# Fitting a helical minibinder to YALI0E21219p

A surface that mixes charge with nonpolar patches makes competing demands on a binder. The site on YALI0E21219p placed arginines and lysines alongside aromatic rings, aliphatic side chains and exposed backbone. A partner had to cover the nonpolar parts while compensating any polar group that it cut off from water.

Target sequence: MAKVSCDVSSSRRKSRKAHFSASSAERRILMSAPLSKELREKYKIRSLPIRKDDTVTVARGAYKGREGKVSQVYRLKFSVQVNSVSKDKASGAAVPVNFNASKLLITSLNLDADRKALIKRKSGVDCE

Starting binder sequence: SEEEYREELREIVKEFVRIFKGMDGEEAIEAREEYVAGIAPEDIDAALDVAMKYYYELEDDDDKDQTIFMMQTLIDKRQEVEEAEAEREALQ

Co-folded model of the target and the binder:
């Protein structure tokens, strides 16, 4: 497969360096993960904001292939913690592993009324 | 000029959305990382600002999703750069 990349031109004078800061609503949107193929076909949606109790599979990194339920979503830190995935410290204590939403794949949805309404708004699919 | 710089970033975002439209799966994740690798660390925050503004201009949900994926990839890269910088300073 051909790889795609880009370069920003090297201007001698660049704008004042921006500091990107997202609102809480924007952070929710940025904490989206892609849906599995089965869910994409069923709901006709490519991604949804991650929420607690969704089932996800780790798609990239040292823990690739691990599956579990989302235990915490930290929108301020852009981090997701997953049940069943933790690492041991040198002291022997288990600590949760933080994942970026971009590295996760939603494989089962936590469907409540709000989530069903969101799906209907995005793709028009009614959920049971 | 500042306008030319931001217009260049905007064109990069638009090209990203066009290239990755309809792409899914692990190969798409890797390809996005390679595309964004060409954006220098000092340009990341400006690229994010431009991408978020572009997101609000779009009507198509798939185009919006690709813009989100680009911004996520940029945030991941910014986090990696910040962690590498902190690690280097701790070793001094």
């Amino acid at each position: 497969m051909a790889k795609v990349s880009c370069d920003v031109s090297s201007s001698r004078r660049k704008s004042r360096k921006a500091h990107f800061s997202a609102s809480s609503a924007e952070r929710r949107i940025l904490m989206s993960a892609p849906l599995s193929k089965e869910l994409r076909e069923k709901y006709k949606i490519r991604s949804l904001p991650i929420r607690k109790d969704d089932t996800v599979t780790v798609a990239r990194g040292a823990y690739k292939g691990r599956e579990g339920k989302v235990s915490q979503v930290y929108r301020l830190k852009f981090s997701v913690q997953v049940n069943s995935v933790s690492k041991d410290k040198a002291s022997g204590a288990a600590v949760p592993v933080n994942f970026n939403a971009s590295k996760l794949l939603i494989t089962s949805l936590n469907l409540d009324a709000d989530r069903k309404a969101l799906i209907k708004r995005k793709s028009g699919v009614d959920c049971e | 000029s500042e306008e030319e710089y931001r217009e260049e970033l905007r064109e990069i975002v638009k090209e990203f959305v066009r290239i990755f439209k309809g792409m899914d799966g692990e190969e798409a994740i890797e390809a996005r990382e390679e595309y964004v690798a060409g954006i220098a660390p000092e340009d990341i925050d400006a690229a994010l600002d431009v991408a978020m503004k572009y997101y609000y201009e779009l009507e198509d949900d798939d185009d919006k999703d690709q813009t989100i994926f680009m911004m996520q990839t940029l945030i991941d890269k910014r986090q990696e750069v910040e962690e590498a910088e902190a690690e280097r300073e701790a070793l001094q």

The binder was a helical protein of 92 residues. Each mutant was made from the best design so far, called the reference, and compared with it. All structures, and all verdicts on whether binding rose, fell or held, came from computation rather than measurement.

## I19L

The I19L swap left predicted binding unchanged. Neither isoleucine nor leucine at this position in the binder's first helix made steady contact with the target. The pose shifted, and binder Asp61 came to rest against target Lys122, without evident benefit.

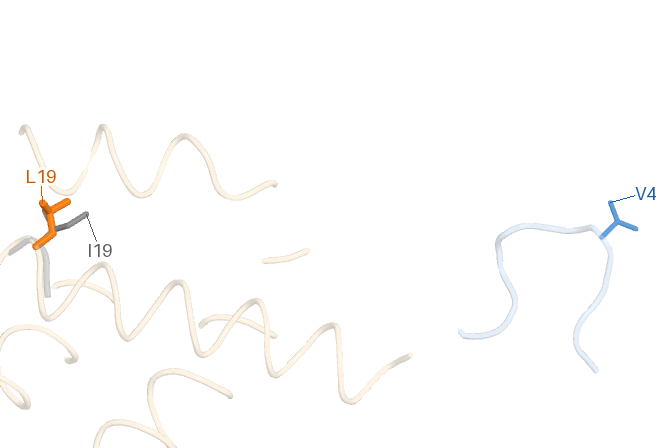
The I19L swap near target Val4, with the old side chain in gray, the new one in orange and target residues in blue. These views use one predicted model apiece and draw its polar contacts as dashes; a bond that most other predictions lack is treated as absent in the text.

## E34D

The E34D mutant ranked about level with the reference. Binder Glu34, in the second helix, had no stable partner, and aspartate only brushed target Lys3, Val4 and Ser5. Shortening an acid so peripheral to the interface apparently mattered little.

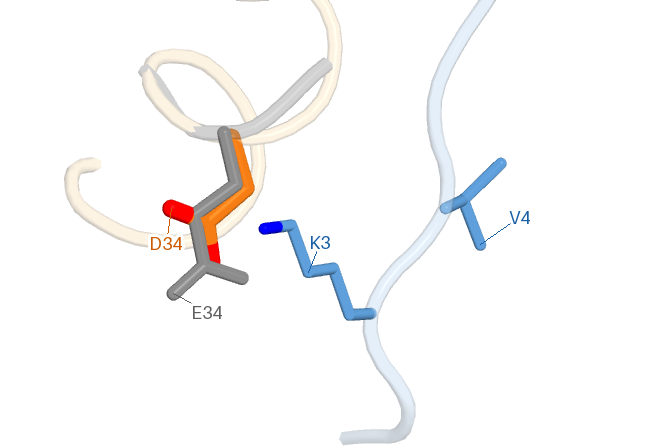
The E34D swap beside target Lys3 and Val4.

## E26Q and D49A

Together, E26Q and D49A were predicted to impair binding. Binder Glu26, in the second helix, had formed a salt bridge with target Lys64, whereas neutral glutamine lay against target Pro34. Position 49, in the third helix, grazed target Phe20 both before and after. Binder Glu33 also lost its salt bridge to target Lys103. Weaker charge pairing was a plausible cause, but neither swap was tested alone.

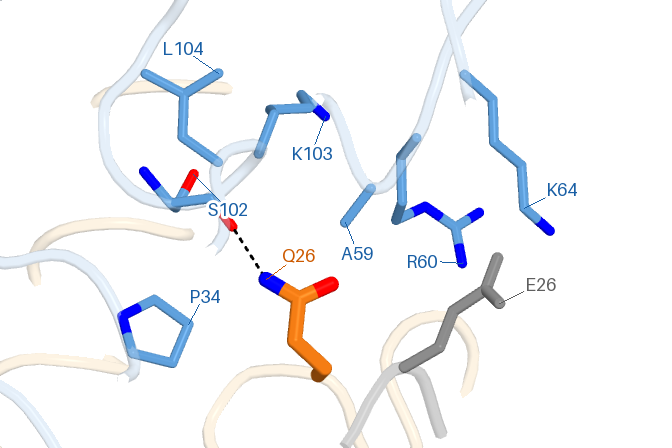
The E26Q swap amid target residues including Pro34, Arg60, Lys64 and Lys103.

## M23E and E34V

The calculation was indifferent to M23E with E34V. In a binder loop, glutamate at position 23 merely skimmed target Arg46, as methionine had, so the added charge produced no salt bridge. Valine at position 34 was as disengaged as the glutamate it replaced.

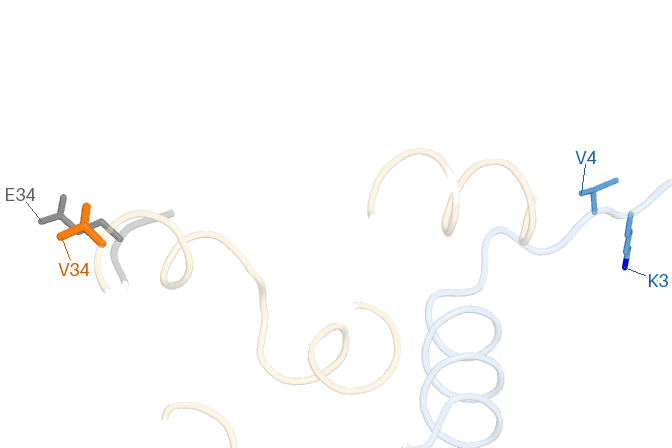
The E34V swap near target Lys3 and Val4.

## Y56K

Predicted binding held steady with Y56K. Binder Tyr56, in the third helix, had leaned on target Glu26 and formed a hydrogen bond with it. Lysine kept the packing and supplied a salt bridge instead, suggesting that either kind of polar partner suited this carboxylate.

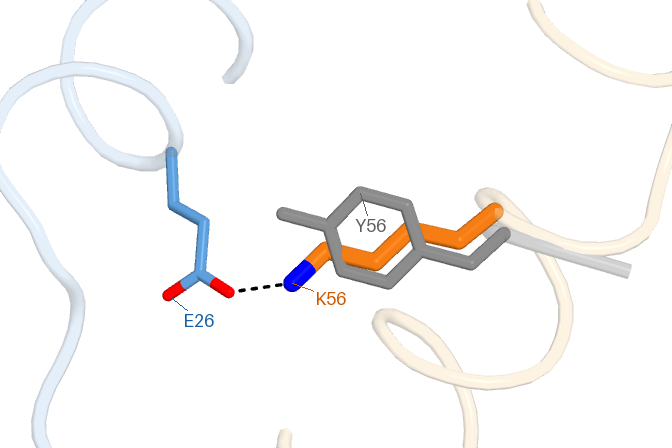
The Y56K swap opposite target Glu26.

## M71I

M71I was computed to be neutral. Methionine and isoleucine both packed against target Leu30 from the binder's fourth helix. Nearby, binder Ile68 gained contact with that leucine as binder Met52 lost it. The patch seemed to accept more than one arrangement of nonpolar side chains.

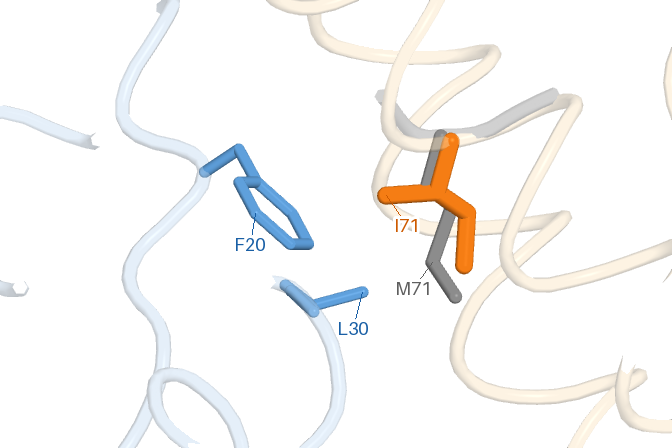
The M71I swap next to target Phe20 and Leu30.

## D62Q and I75V

The mutant carrying D62Q and I75V ranked lower than the reference. Both swaps lay in the binder's fourth helix. Glutamine still touched target Arg46 but lacked the salt bridge made by Asp62, while valine still met target Phe78 with one carbon fewer than Ile75. The lost charge, the smaller nonpolar surface or both could have been responsible.

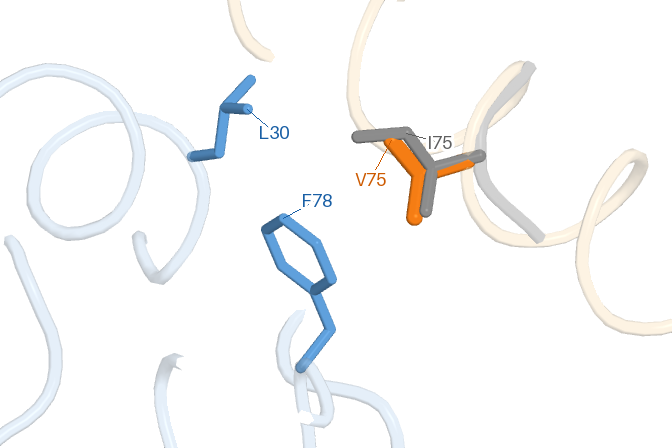
The I75V swap with target Leu30 and Phe78.

## I68A

Predicted binding was preserved after I68A. Binder Ile68, in the fourth helix, had packed against target Ile29, but alanine scarcely reached that residue or target Leu30. Gains elsewhere may have compensated, including a salt bridge from binder Glu30 to target Arg60. The bridge from binder Glu26 to target Lys64 disappeared, suggesting that it was not indispensable.

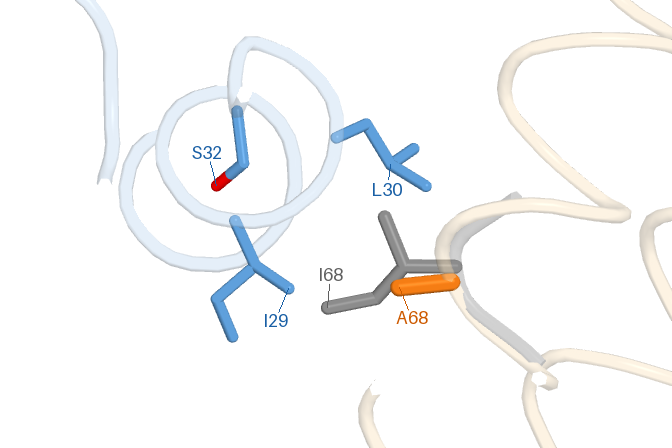
The I68A swap facing target Ile29, Leu30 and Ser32.

## A46T and D76A

Combining A46T with D76A improved predicted binding, and this mutant became the reference. Position 46, in the binder's third helix, made only glancing contact with target Ala18 in either form. In the fourth helix, binder Asp76 had made hydrogen bonds to target Asn100 and Ser102 and a salt bridge to target Lys103. Alanine retained only the packing on Asn100.

Removing a carboxylate can help when its bonds fail to repay the cost of shedding water, and that may have applied here. Binder Ile68 and Met71 also gained packing on target Leu30 and Phe20, respectively, although binder Asp65 lost its salt bridge to target Lys122. The gain could not be assigned to either swap alone.

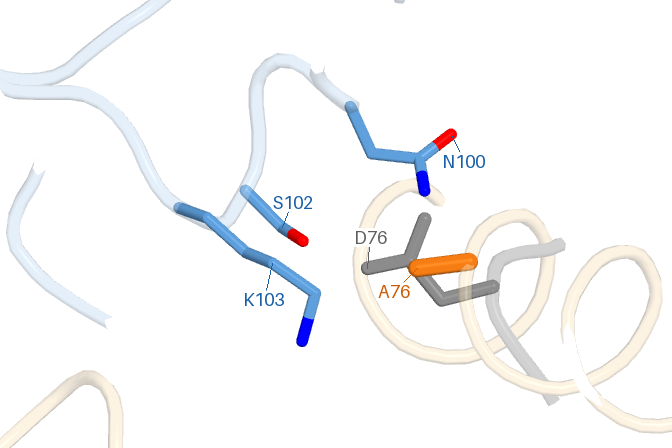
The D76A swap beside target Asn100, Ser102 and Lys103.

## D24R and D65S

D24R with D65S was disfavored by the calculation. From a binder loop, Asp24 had formed salt bridges with target Arg40 and Arg46. Arginine abolished them and brought its own positive charge close to Arg40. Binder Asp65, in the fourth helix, was by now only lightly engaged, and serine likewise just brushed target Ser47. Charge reversal was the likelier cause, though the pairing left this unproven.

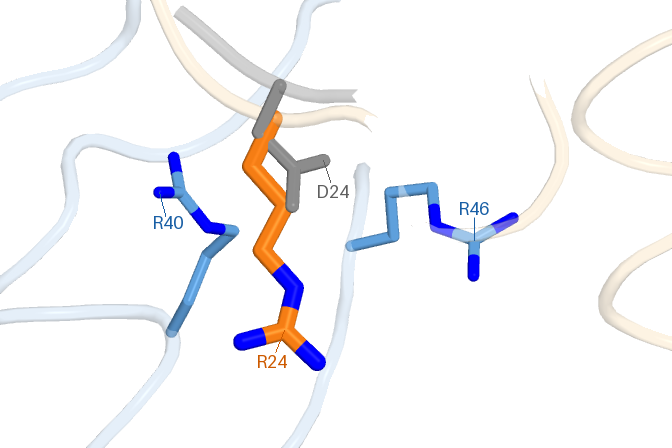
The D24R swap near target Arg40 and Arg46.

## E8Q and D61S

E8Q and D61S together made no appreciable difference to predicted binding. Binder Glu8, in the first helix, had packed on target Val8 and Ser9 and formed hydrogen bonds with the latter, but glutamine held no steady contact. In the fourth helix, serine just reached target Lys122, where Asp61 had lacked a partner. The bonds to Ser9 appeared to contribute little.

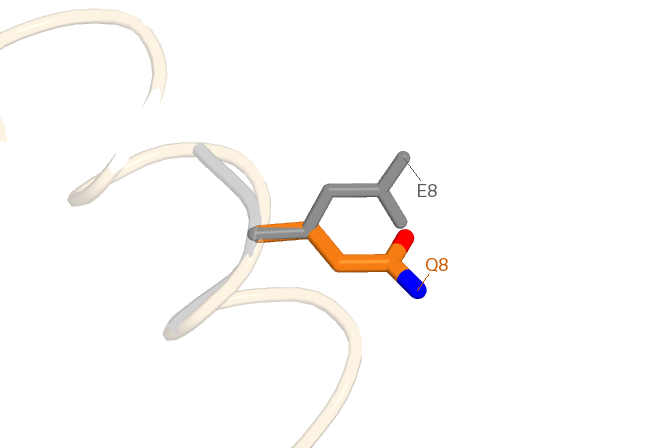
The E8Q swap, with the old binder laid onto the new pose and no target residue close enough to be drawn.

## Y5T and E8Q

Pairing Y5T with E8Q also left the ranking essentially unchanged. Binder Tyr5 had rested on target Val8, and after the swaps neither position engaged the target steadily. The pose shifted, and packing on target Val4 and Cys6 was lost too. This tolerance suggested that the first helix's hold on the target's N-terminal segment was incidental.

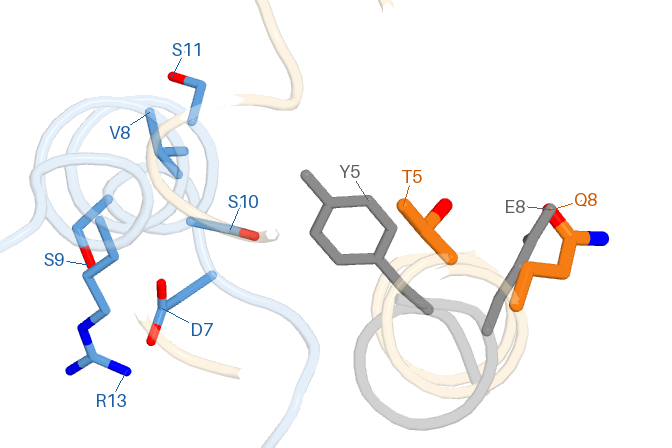
The Y5T and E8Q swaps near the target segment that includes Val8, Ser9 and Arg13.

## I29F

The I29F swap was computed to be strongly favorable, and the mutant took over as the reference. Binder Ile29, in the second helix, had packed only against target Arg60. Phenylalanine kept that contact and extended to target Pro34, Ala59, Ser102, Lys103, Leu104 and Leu105.

The ring apparently filled a recess that isoleucine had left largely vacant. A broad, rigid side chain can bury much surface while sacrificing little flexibility, and the carbon stems of arginine and lysine can line a pocket despite their charged tips. As the only swap in this mutant, I29F could be credited with the gain.

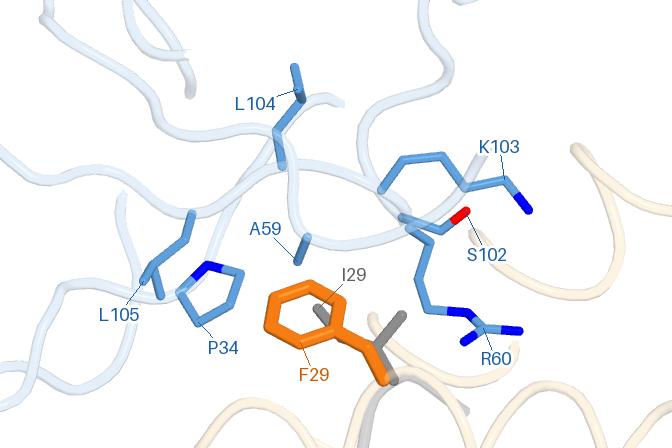
The I29F swap among target Pro34, Ala59, Arg60, Ser102, Lys103, Leu104 and Leu105.

## L48H

Predicted binding was reduced by L48H. Binder Leu48, in the third helix, had packed against target Phe20, and histidine did so too. However, the pose shifted, with binder Met71 losing contact with Phe20 and binder Ile68 with target Leu30. The polar imidazole probably fitted poorly in this nonpolar cluster and unsettled its neighbors.

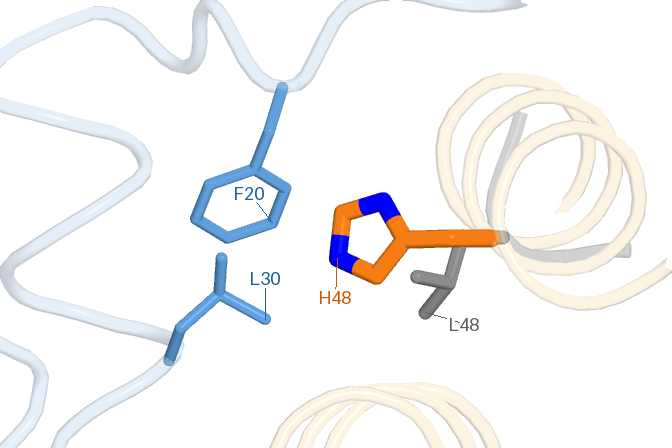
The L48H swap beside target Phe20 and Leu30.

## D45N

With D45N, predicted binding stayed about the same. Both residues lay against the target loop of Ala18, His19 and Phe20 from the binder's third helix. Aspartate formed a hydrogen bond with the backbone of Phe20, and asparagine with that of Ala18. A small polar group seemed sufficient, with or without charge.

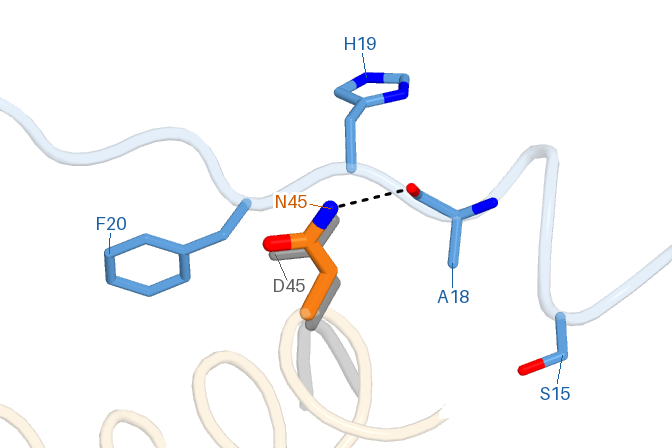
The D45N swap alongside target Ser15, Ala18, His19 and Phe20.

## T73I

The calculation neither favored nor disfavored T73I. Threonine and isoleucine alike only skirted target Ser102 from the binder's fourth helix. Although the pose moved, the added nonpolar bulk found no real packing partner.

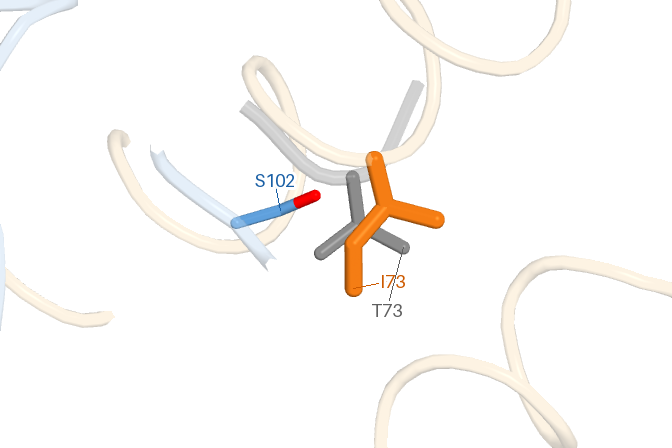
The T73I swap near target Ser102.

## Q72N

Q72N was predicted to improve binding and was carried forward into a new reference. Binder Gln72, in the fourth helix, had formed hydrogen bonds with the backbone of target Leu30 and Ser32 and packed against target Leu30 and Ser102. Asparagine kept the bonds and the Ser102 contact but no longer packed on Leu30. The contacts alone did not explain the gain; the shorter amide may have made the same bonds at a smaller cost in flexibility.

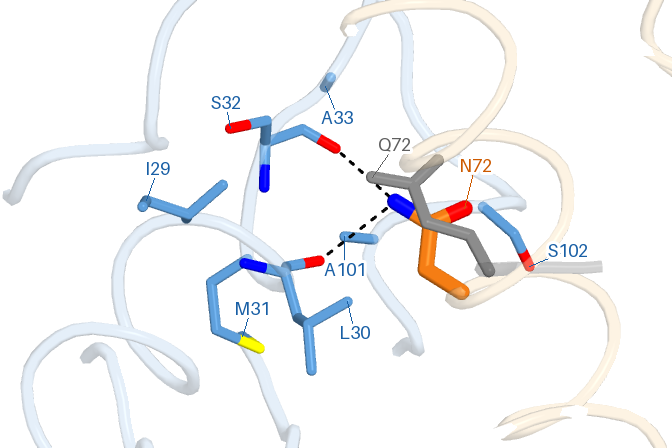
The Q72N swap with target residues including Leu30, Ser32 and Ser102.

## D49E

The D49E mutant ranked alongside the reference. Glutamate, in the binder's third helix, packed on target Phe20, which aspartate had hardly reached. Binder Asp43 gained a salt bridge to target Arg13, while binder Met52 lost contact with target Leu30. These changes may have offset one another.

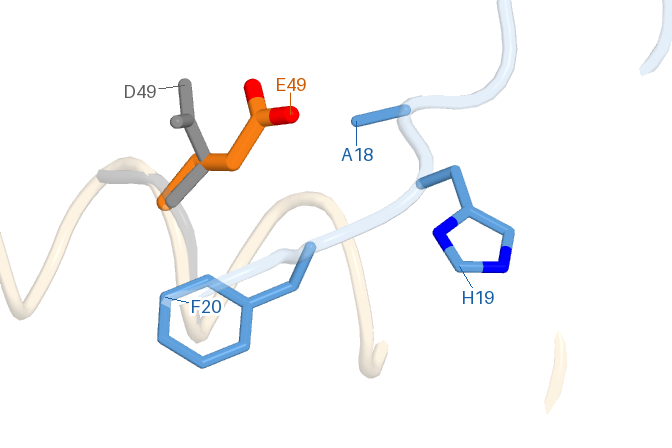
The D49E swap next to target Ala18, His19 and Phe20.

## The resulting design

The best design carried I29F, A46T, Q72N and D76A. It ranked far above the starting binder in predicted binding, and its interface was modelled with confidence.

Final binder sequence: SEEEYREELREIVKEFVRIFKGMDGEEAFEAREEYVAGIAPEDIDTALDVAMKYYYELEDDDDKDQTIFMMNTLIAKRQEVEEAEAEREALQ

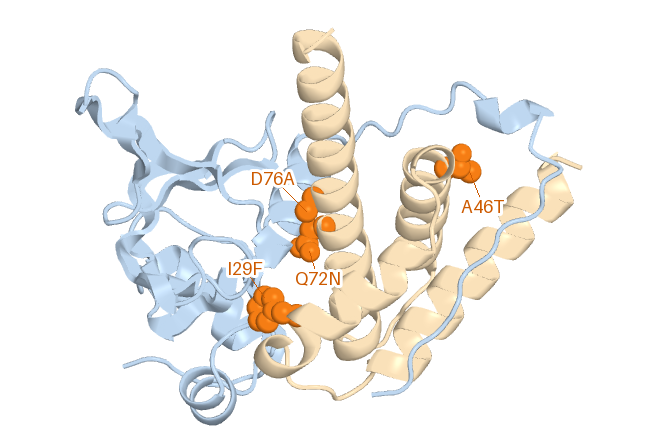
The whole final complex, with the target in pale blue, the binder in pale orange and the side chains that differ from the start as orange spheres.

## What the predictions favored

The clearest preference was for an aromatic ring at binder position 29, set among target Pro34, Arg60 and Ser102 through Leu105. Binder Leu48, Met52, Ile68, Met71 and Ile75 covered the nonpolar surface of target Phe20, Ile29, Leu30 and Phe78. Here the predictions favored leucine over polar histidine at position 48, while tolerating alanine at 68 and isoleucine at 71.

Among polar contacts, a short amide was preferred at binder position 72, facing the backbone of target Leu30 and Ser32. Binder position 45 accepted aspartate or asparagine, and position 56 accepted tyrosine or lysine. Alanine at 76 was favored over aspartate, though tested only together with A46T.

Acids at binder positions 24 and 62 paired with the target's Arg40 and Arg46 patch, and Glu33 with target Arg60 and Lys103. Paired swaps argued tentatively against reversing the charge at binder position 24, neutralizing 26 or 62, or shrinking 75. Swaps in the first helix and at the fringe offered little. Overall, the predictions favored filling the recess, keeping the cluster around target Phe20 nonpolar and retaining acids opposite the target's arginines.